# Mutating a nanobody against a bacterial DUF1989 domain-containing protein

Target, the DUF1989 domain-containing protein: MTTRSIEIPHASARRVELATGDRLRVATPDGAQGGDLSFPGFDQALTRNVNGWERYGRPVMAFHADPGMRLYDGEGEPVLHVVACVGAGRNDVVMPGCYRELYADGRPGCRDLIAAALGLERRELTGMLSFFVSSRATDDWYDALSASQIAPGDSLVLEALRPTAVAISACPDTEIPGWRPGALLAEVTRG

Starting nanobody, numbered sequentially along the chain: EVQLVESGGGLVQPGGSLRLSCAASGRTLRSFNMAWFRQAPGQEREFVAGIDSFFGKTLYADSVRGRFTNSRDNSKNTLYLQMNSLRAEDTAVYYCAAGPPDRSGEIYDAGYIEYWGQGTLVTVSS

All structures and binding effects here were computed rather than measured, and may be mistaken.

## Step 1: P101->L/S104->M/G105->Y/D109->G

In the binder's CDR3 loop, P101 rested on target W141, while S104 touched target P96 and made a backbone hydrogen bond to target Y99. G105 only grazed the target, and D109 had no steady partner. The variant came out far behind in the prediction, with no reliable pose. Larger side chains may have crowded the loop.

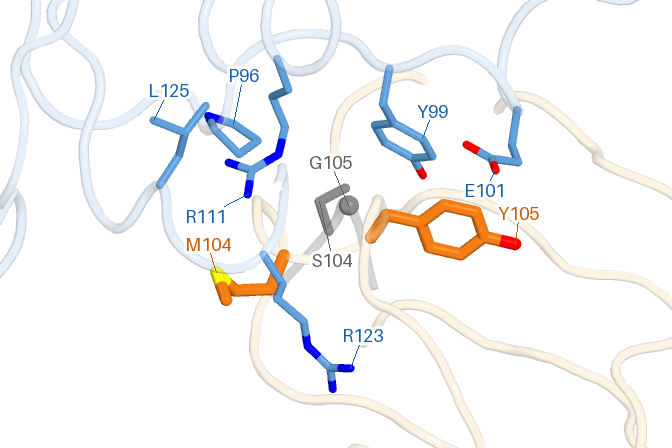
G105->Y/S104->M overlaid on the reference pose near target P96, Y99 and R111, with old side chains gray, new ones orange and target residues blue. Each close-up shows one of several predicted models, with close polar atoms joined by dashes; the discussion ignores those that don't recur across predictions.

## Step 2: D102->Y/D109->S

Two CDR3 aspartates without lasting target contacts were replaced by neutral residues. The prediction put this pair far behind the starting design. No dependable pose emerged, and the original contacts do not explain why.

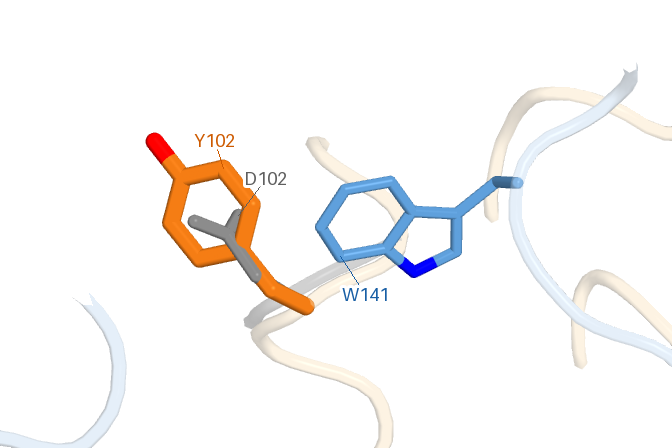
D102->Y overlaid on the reference pose beside target W141.

## Step 3: T28->V/K57->Y/L59->Y/D102->I

In CDR2, K57 touched target L102 and formed a salt bridge with target E175, while L59 lay against target Y99, E101 and L102. Binder T28 and D102 had no steady partners. This combination finished far behind and could not be placed confidently. Losing lysine's charge beside an acidic residue was one plausible cost.

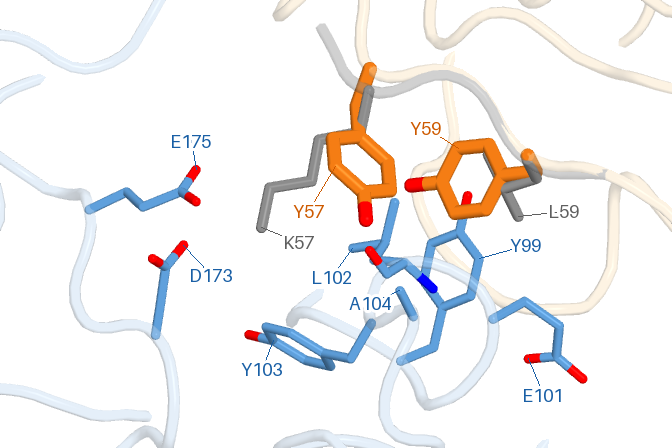
K57->Y/L59->Y overlaid on the reference pose near target Y99, L102 and E175.

## Step 4: G99->I/Y108->V

In CDR3, G99 had no regular contact, whereas Y108 leaned on target E101 and R122, hydrogen-bonding to the latter. The pair came out far ahead in the prediction and became the reference.

I99 still lacked a partner, but V108 settled against target Y99 and E101. Binder E106 gained packing against target Y99 and R122, and D102 a backbone hydrogen bond to target R48, although D52, F55 and S104 lost interactions with target Y99. Valine may have made room for E106, or isoleucine may have reshaped the loop; neither was tested alone.

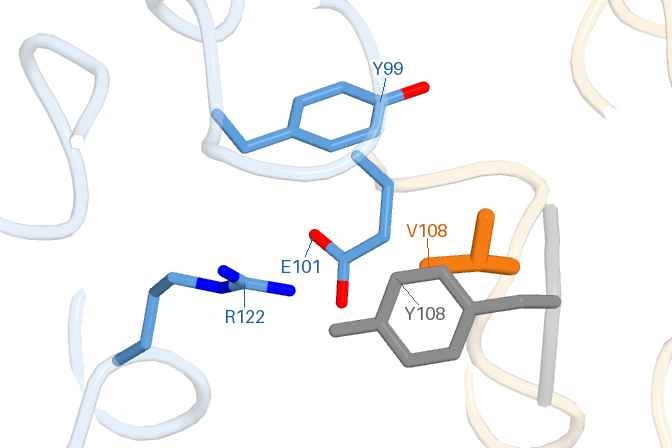
Y108->V with target Y99, E101 and R122.

## Step 5: E106->Q/I107->L/D109->Y/Y112->W

In the new reference, binder E106 formed salt bridges with target R111 and R122, and D109 with target R123. Y112 hydrogen-bonded to target R111, and I107 brushed target Y99. Mutating all four left the design far behind, without a convincing pose. Removing two negative charges probably suited this arginine-rich patch poorly.

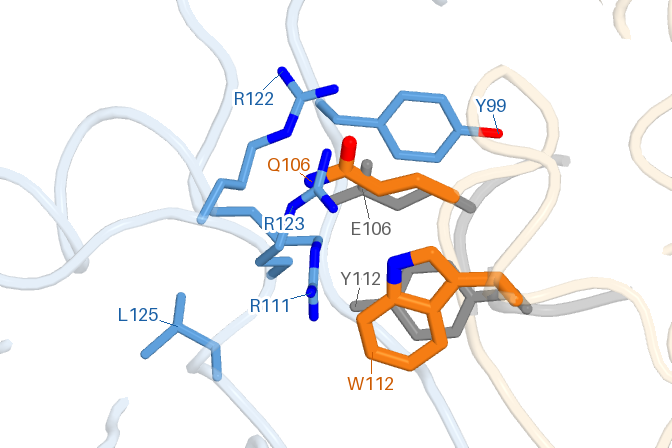
E106->Q/Y112->W overlaid on the reference pose near target R111, R122 and R123.

## Step 6: G56->R/P100->G/D102->G/I107->L

G56 in CDR2 and P100 in CDR3 had no steady contacts. D102 touched target W141 and made a backbone hydrogen bond to target R48, while I107 skimmed target Y99. The variant came out ahead in the prediction, and all four mutations were carried forward.

R56 lay against target A144 and P177 and hydrogen-bonded to the backbone of target L145. L107 made a backbone hydrogen bond to target Y99, while the new glycines made little or no contact. Binder F54 gained a backbone-to-backbone bond with target L145 and K57 reached target Y103, though some other CDR2 contacts disappeared. Arginine's reach may have added an anchor, with the glycines letting CDR3 adjust.

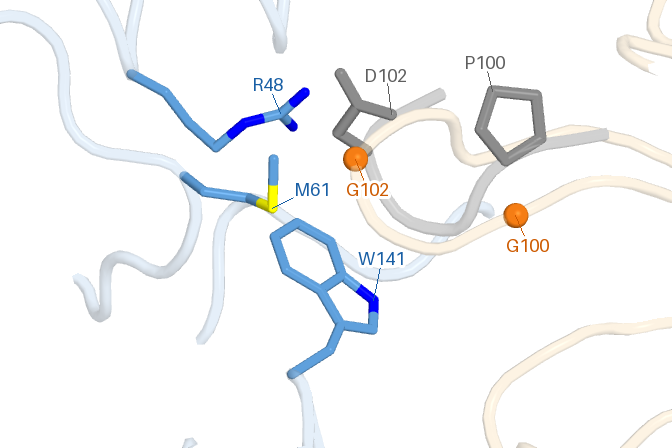
D102->G/P100->G with target R48, M61 and W141.

## Step 7: D52->L/G102->F

Binder D52 sat against target L102, and G102 lightly touched target R48 and M61. With hydrophobic residues at both sites, the design fell far behind. Its placement was uncertain, perhaps because the loops could not accommodate the added bulk.

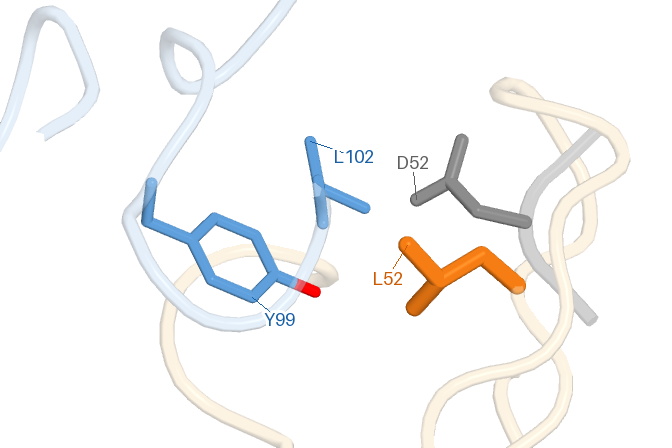
D52->L with target Y99 and L102.

## Step 8: L107->D/Y112->Q

Both CDR3 residues made hydrogen bonds: L107 a backbone bond to target Y99, and Y112 one to target R111. Their replacements came out far behind, yielding no trustworthy pose. Glutamine may have lacked tyrosine's reach, and a charge at binder position 107 may have unsettled the loop.

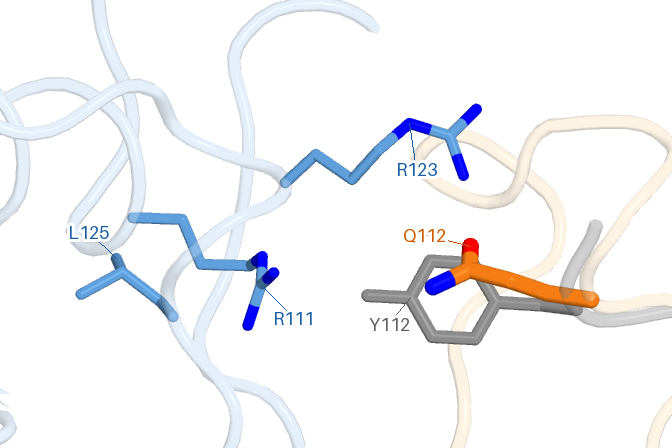
Y112->Q overlaid on the reference pose near target R111, R123 and L125.

## Step 9: P101->Q/V108->T

Binder P101 grazed target M61 and W141, while V108 pressed against target Y99 and E101. The prediction placed this variant behind the reference. Q101 made only glancing contact, and T108 kept target E101 but lost Y99. Binder F54 and R56 also lost their bonds to target L145. Threonine swaps one of valine's methyls for a hydroxyl, possibly a poorer match for the aromatic ring.

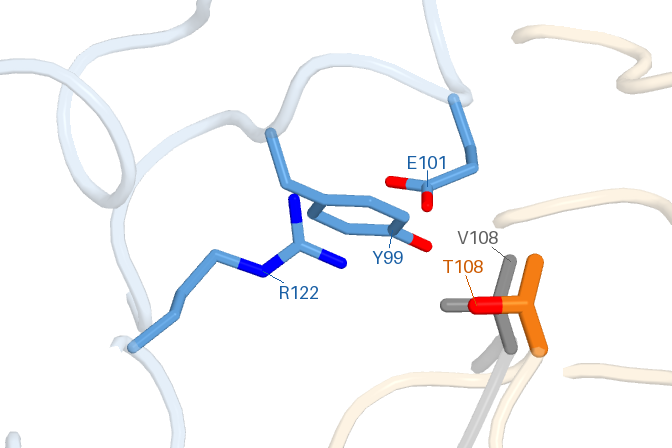
V108->T with target Y99, E101 and R122.

## Step 10: P101->W/G102->L

These CDR3 neighbors only skirted the target around R48, M61 and W141. Enlarging both put the design far behind in the prediction, with no clear pose. Proline and glycine may have mattered more for loop shape than for contact.

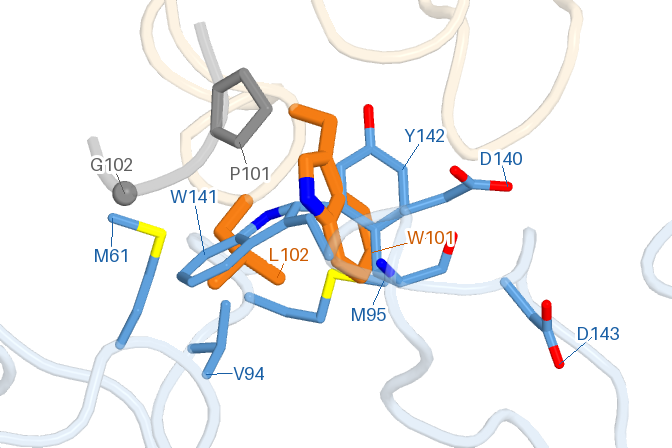
P101->W/G102->L overlaid on the reference pose near target M61, W141 and Y142.

## Step 11: S53->I/R56->I

In CDR2, S53 brushed target A144, and R56 engaged target A144, L145 and P177. The double isoleucine variant landed far behind and had no reliable placement. Isoleucine's side chain cannot donate a hydrogen bond to the target backbone, which likely contributed.

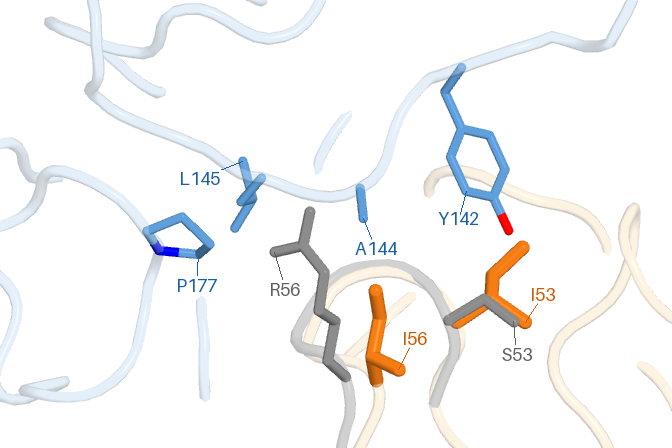
S53->I/R56->I overlaid on the reference pose near target A144, L145 and P177.

## Step 12: S31->N/L107->Y

S31 in CDR1 barely reached target D140 and Y142, while L107 held its backbone bond to target Y99. This pair came out far behind. N31 touched target W141 and Y107 hydrogen-bonded to target Y99, but the binder shifted, and CDR2 lost contacts with target A144 and L145. The gains apparently did not offset that displacement.

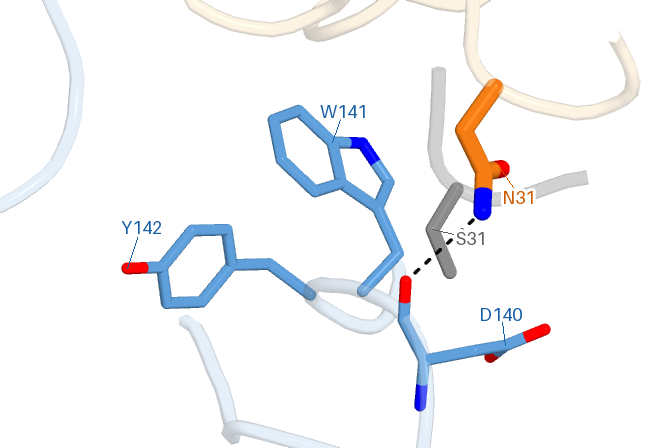
S31->N with target D140, W141 and Y142.

## Step 13: S53->N/K57->E

Binder S53 lay at the edge of target A144. K57 rested on target L102 and Y103 and formed salt bridges with target D173 and E175. In the prediction, the variant trailed far behind, lacking a credible pose. Repulsion between the new glutamate and those acids was a likely cause.

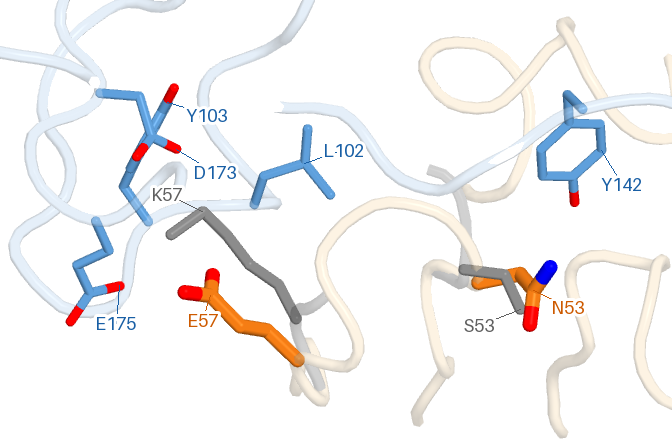
S53->N/K57->E overlaid on the reference pose near target Y142, D173 and E175.

## Step 14: N33->D/R56->Y/P101->M/S104->N

Binder N33 had no steady contact and P101 only faint ones. R56 bonded to the backbone of target L145, and S104 to that of target V94 while touching target M95 and P96. The set came out far behind.

In a shifted pose, Y56 hydrogen-bonded to target D143 and N104 to the backbone of target T126. M101 grazed target Y142, and D33 had no partner. Binder F54 and Y112 lost their hydrogen bonds, suggesting that the new arrangement was a poor trade.

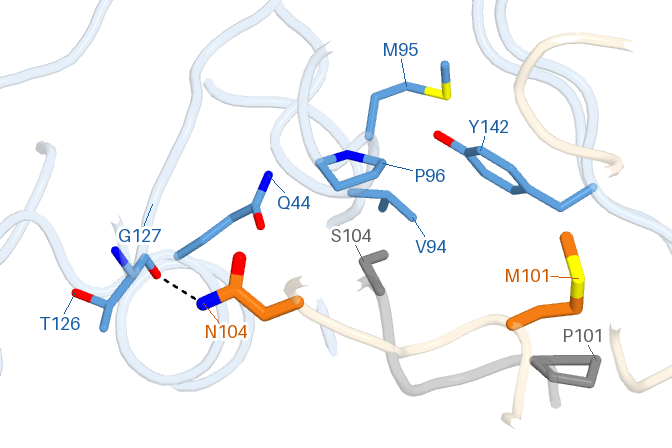
S104->N/P101->M with target V94, P96, T126 and Y142.

## Step 15: R30->S/S31->Y/L59->V/S104->A

In CDR1, R30 had no lasting contact and S31 only slight ones. L59 touched target E101 and L102, and S104 bonded to target V94. The prediction left this variant far behind. S30 remained unengaged, Y31 met target D140 and W141, and V59 kept leucine's partners. A104, lacking a hydroxyl, retained only target P96. Losing that hydrogen bond, along with CDR2's bonds to target L145, may explain the drop.

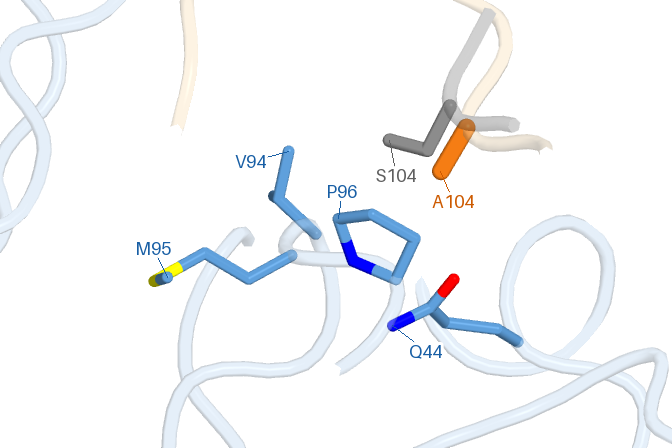
S104->A with target Q44, V94, M95 and P96.

## Step 16: R56->G/G102->L

Binder R56, which spanned target A144, L145 and P177, reverted to glycine, while the barely engaged G102 became leucine. The result was far behind the reference. The leucine found target F63 and Y142, but G56 had no steady contact. Binder F54 lost its bond to target L145, and D109 its salt bridge with target R123. This fit an anchoring role for arginine without isolating it.

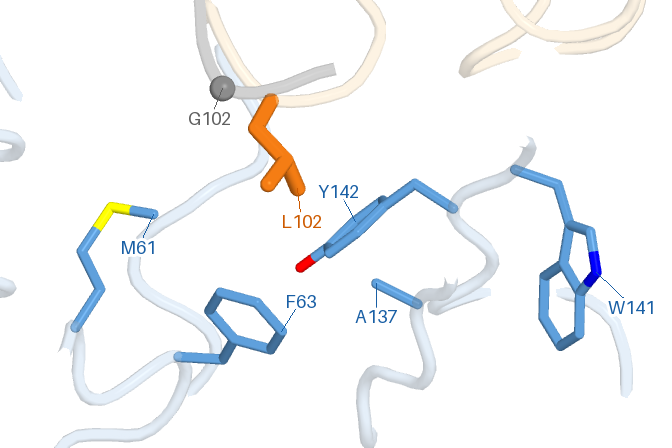
G102->L with target M61, F63, W141 and Y142.

## Step 17: S53->Q/F54->V/L59->F/G102->P

Binder F54 nestled against target M95, P96 and Y142, and L59 against target E101 and L102. S53 and G102 made marginal contacts. These mutations came out far behind in the prediction, with no settled pose. Valine may have underfilled phenylalanine's site, though any of the four could have contributed.

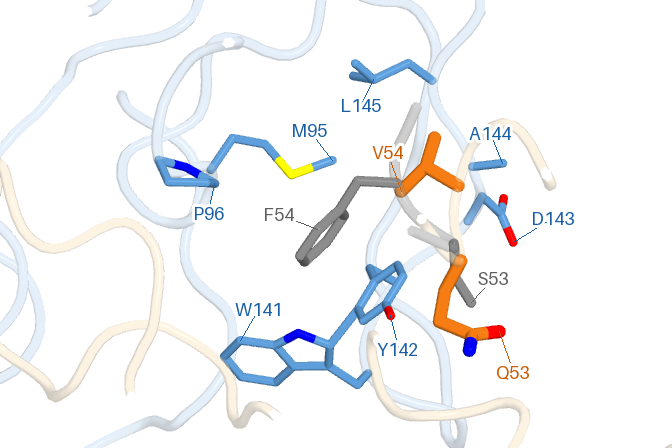
F54->V/S53->Q overlaid on the reference pose near target M95, P96, Y142 and L145.

## The final design and what the target favors

The best design came from step 6 and carried G56->R/G99->I/P100->G/D102->G/I107->L/Y108->V. It came out far ahead of the start in the prediction, with moderate confidence in its modelled interface.

Final sequence: EVQLVESGGGLVQPGGSLRLSCAASGRTLRSFNMAWFRQAPGQEREFVAGIDSFFRKTLYADSVRGRFTNSRDNSKNTLYLQMNSLRAEDTAVYYCAAIGPGRSGELVDAGYIEYWGQGTLVTVSS

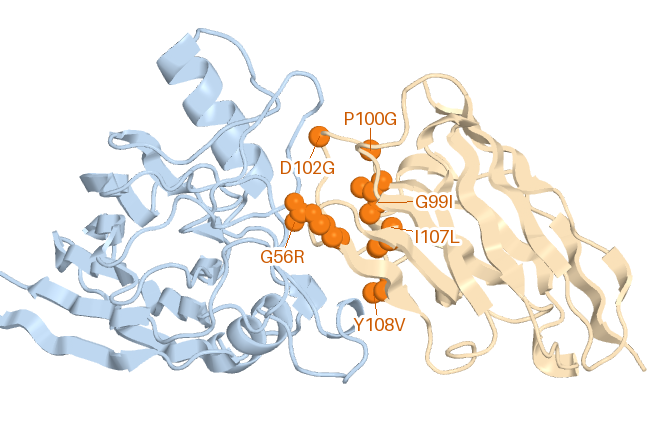
The final complex, with the target pale blue, the binder pale orange and side chains that differ from the start as orange spheres.

Because mutations always came in groups, individual preferences are inferences. In CDR2, the predictions favor aromatic F54 and F55 over the target's M95 to C98 stretch, with D52 and L59 against target L102. They also favor a long hydrogen-bond donor, R56, reaching the backbone of target L145, and a positive K57 facing target D173 and E175.

In CDR3, they favor a small hydroxyl-bearing S104 beside target V94, and aliphatic L107 and compact V108 near target Y99. Acidic E106 and D109, with hydrogen-bonding Y112, complement target R111, R122 and R123. The predictions argue against removing those matched charges, adding bulk at binder positions 101 and 102, or gaining new contacts at the expense of the hydrogen bonds to target L145.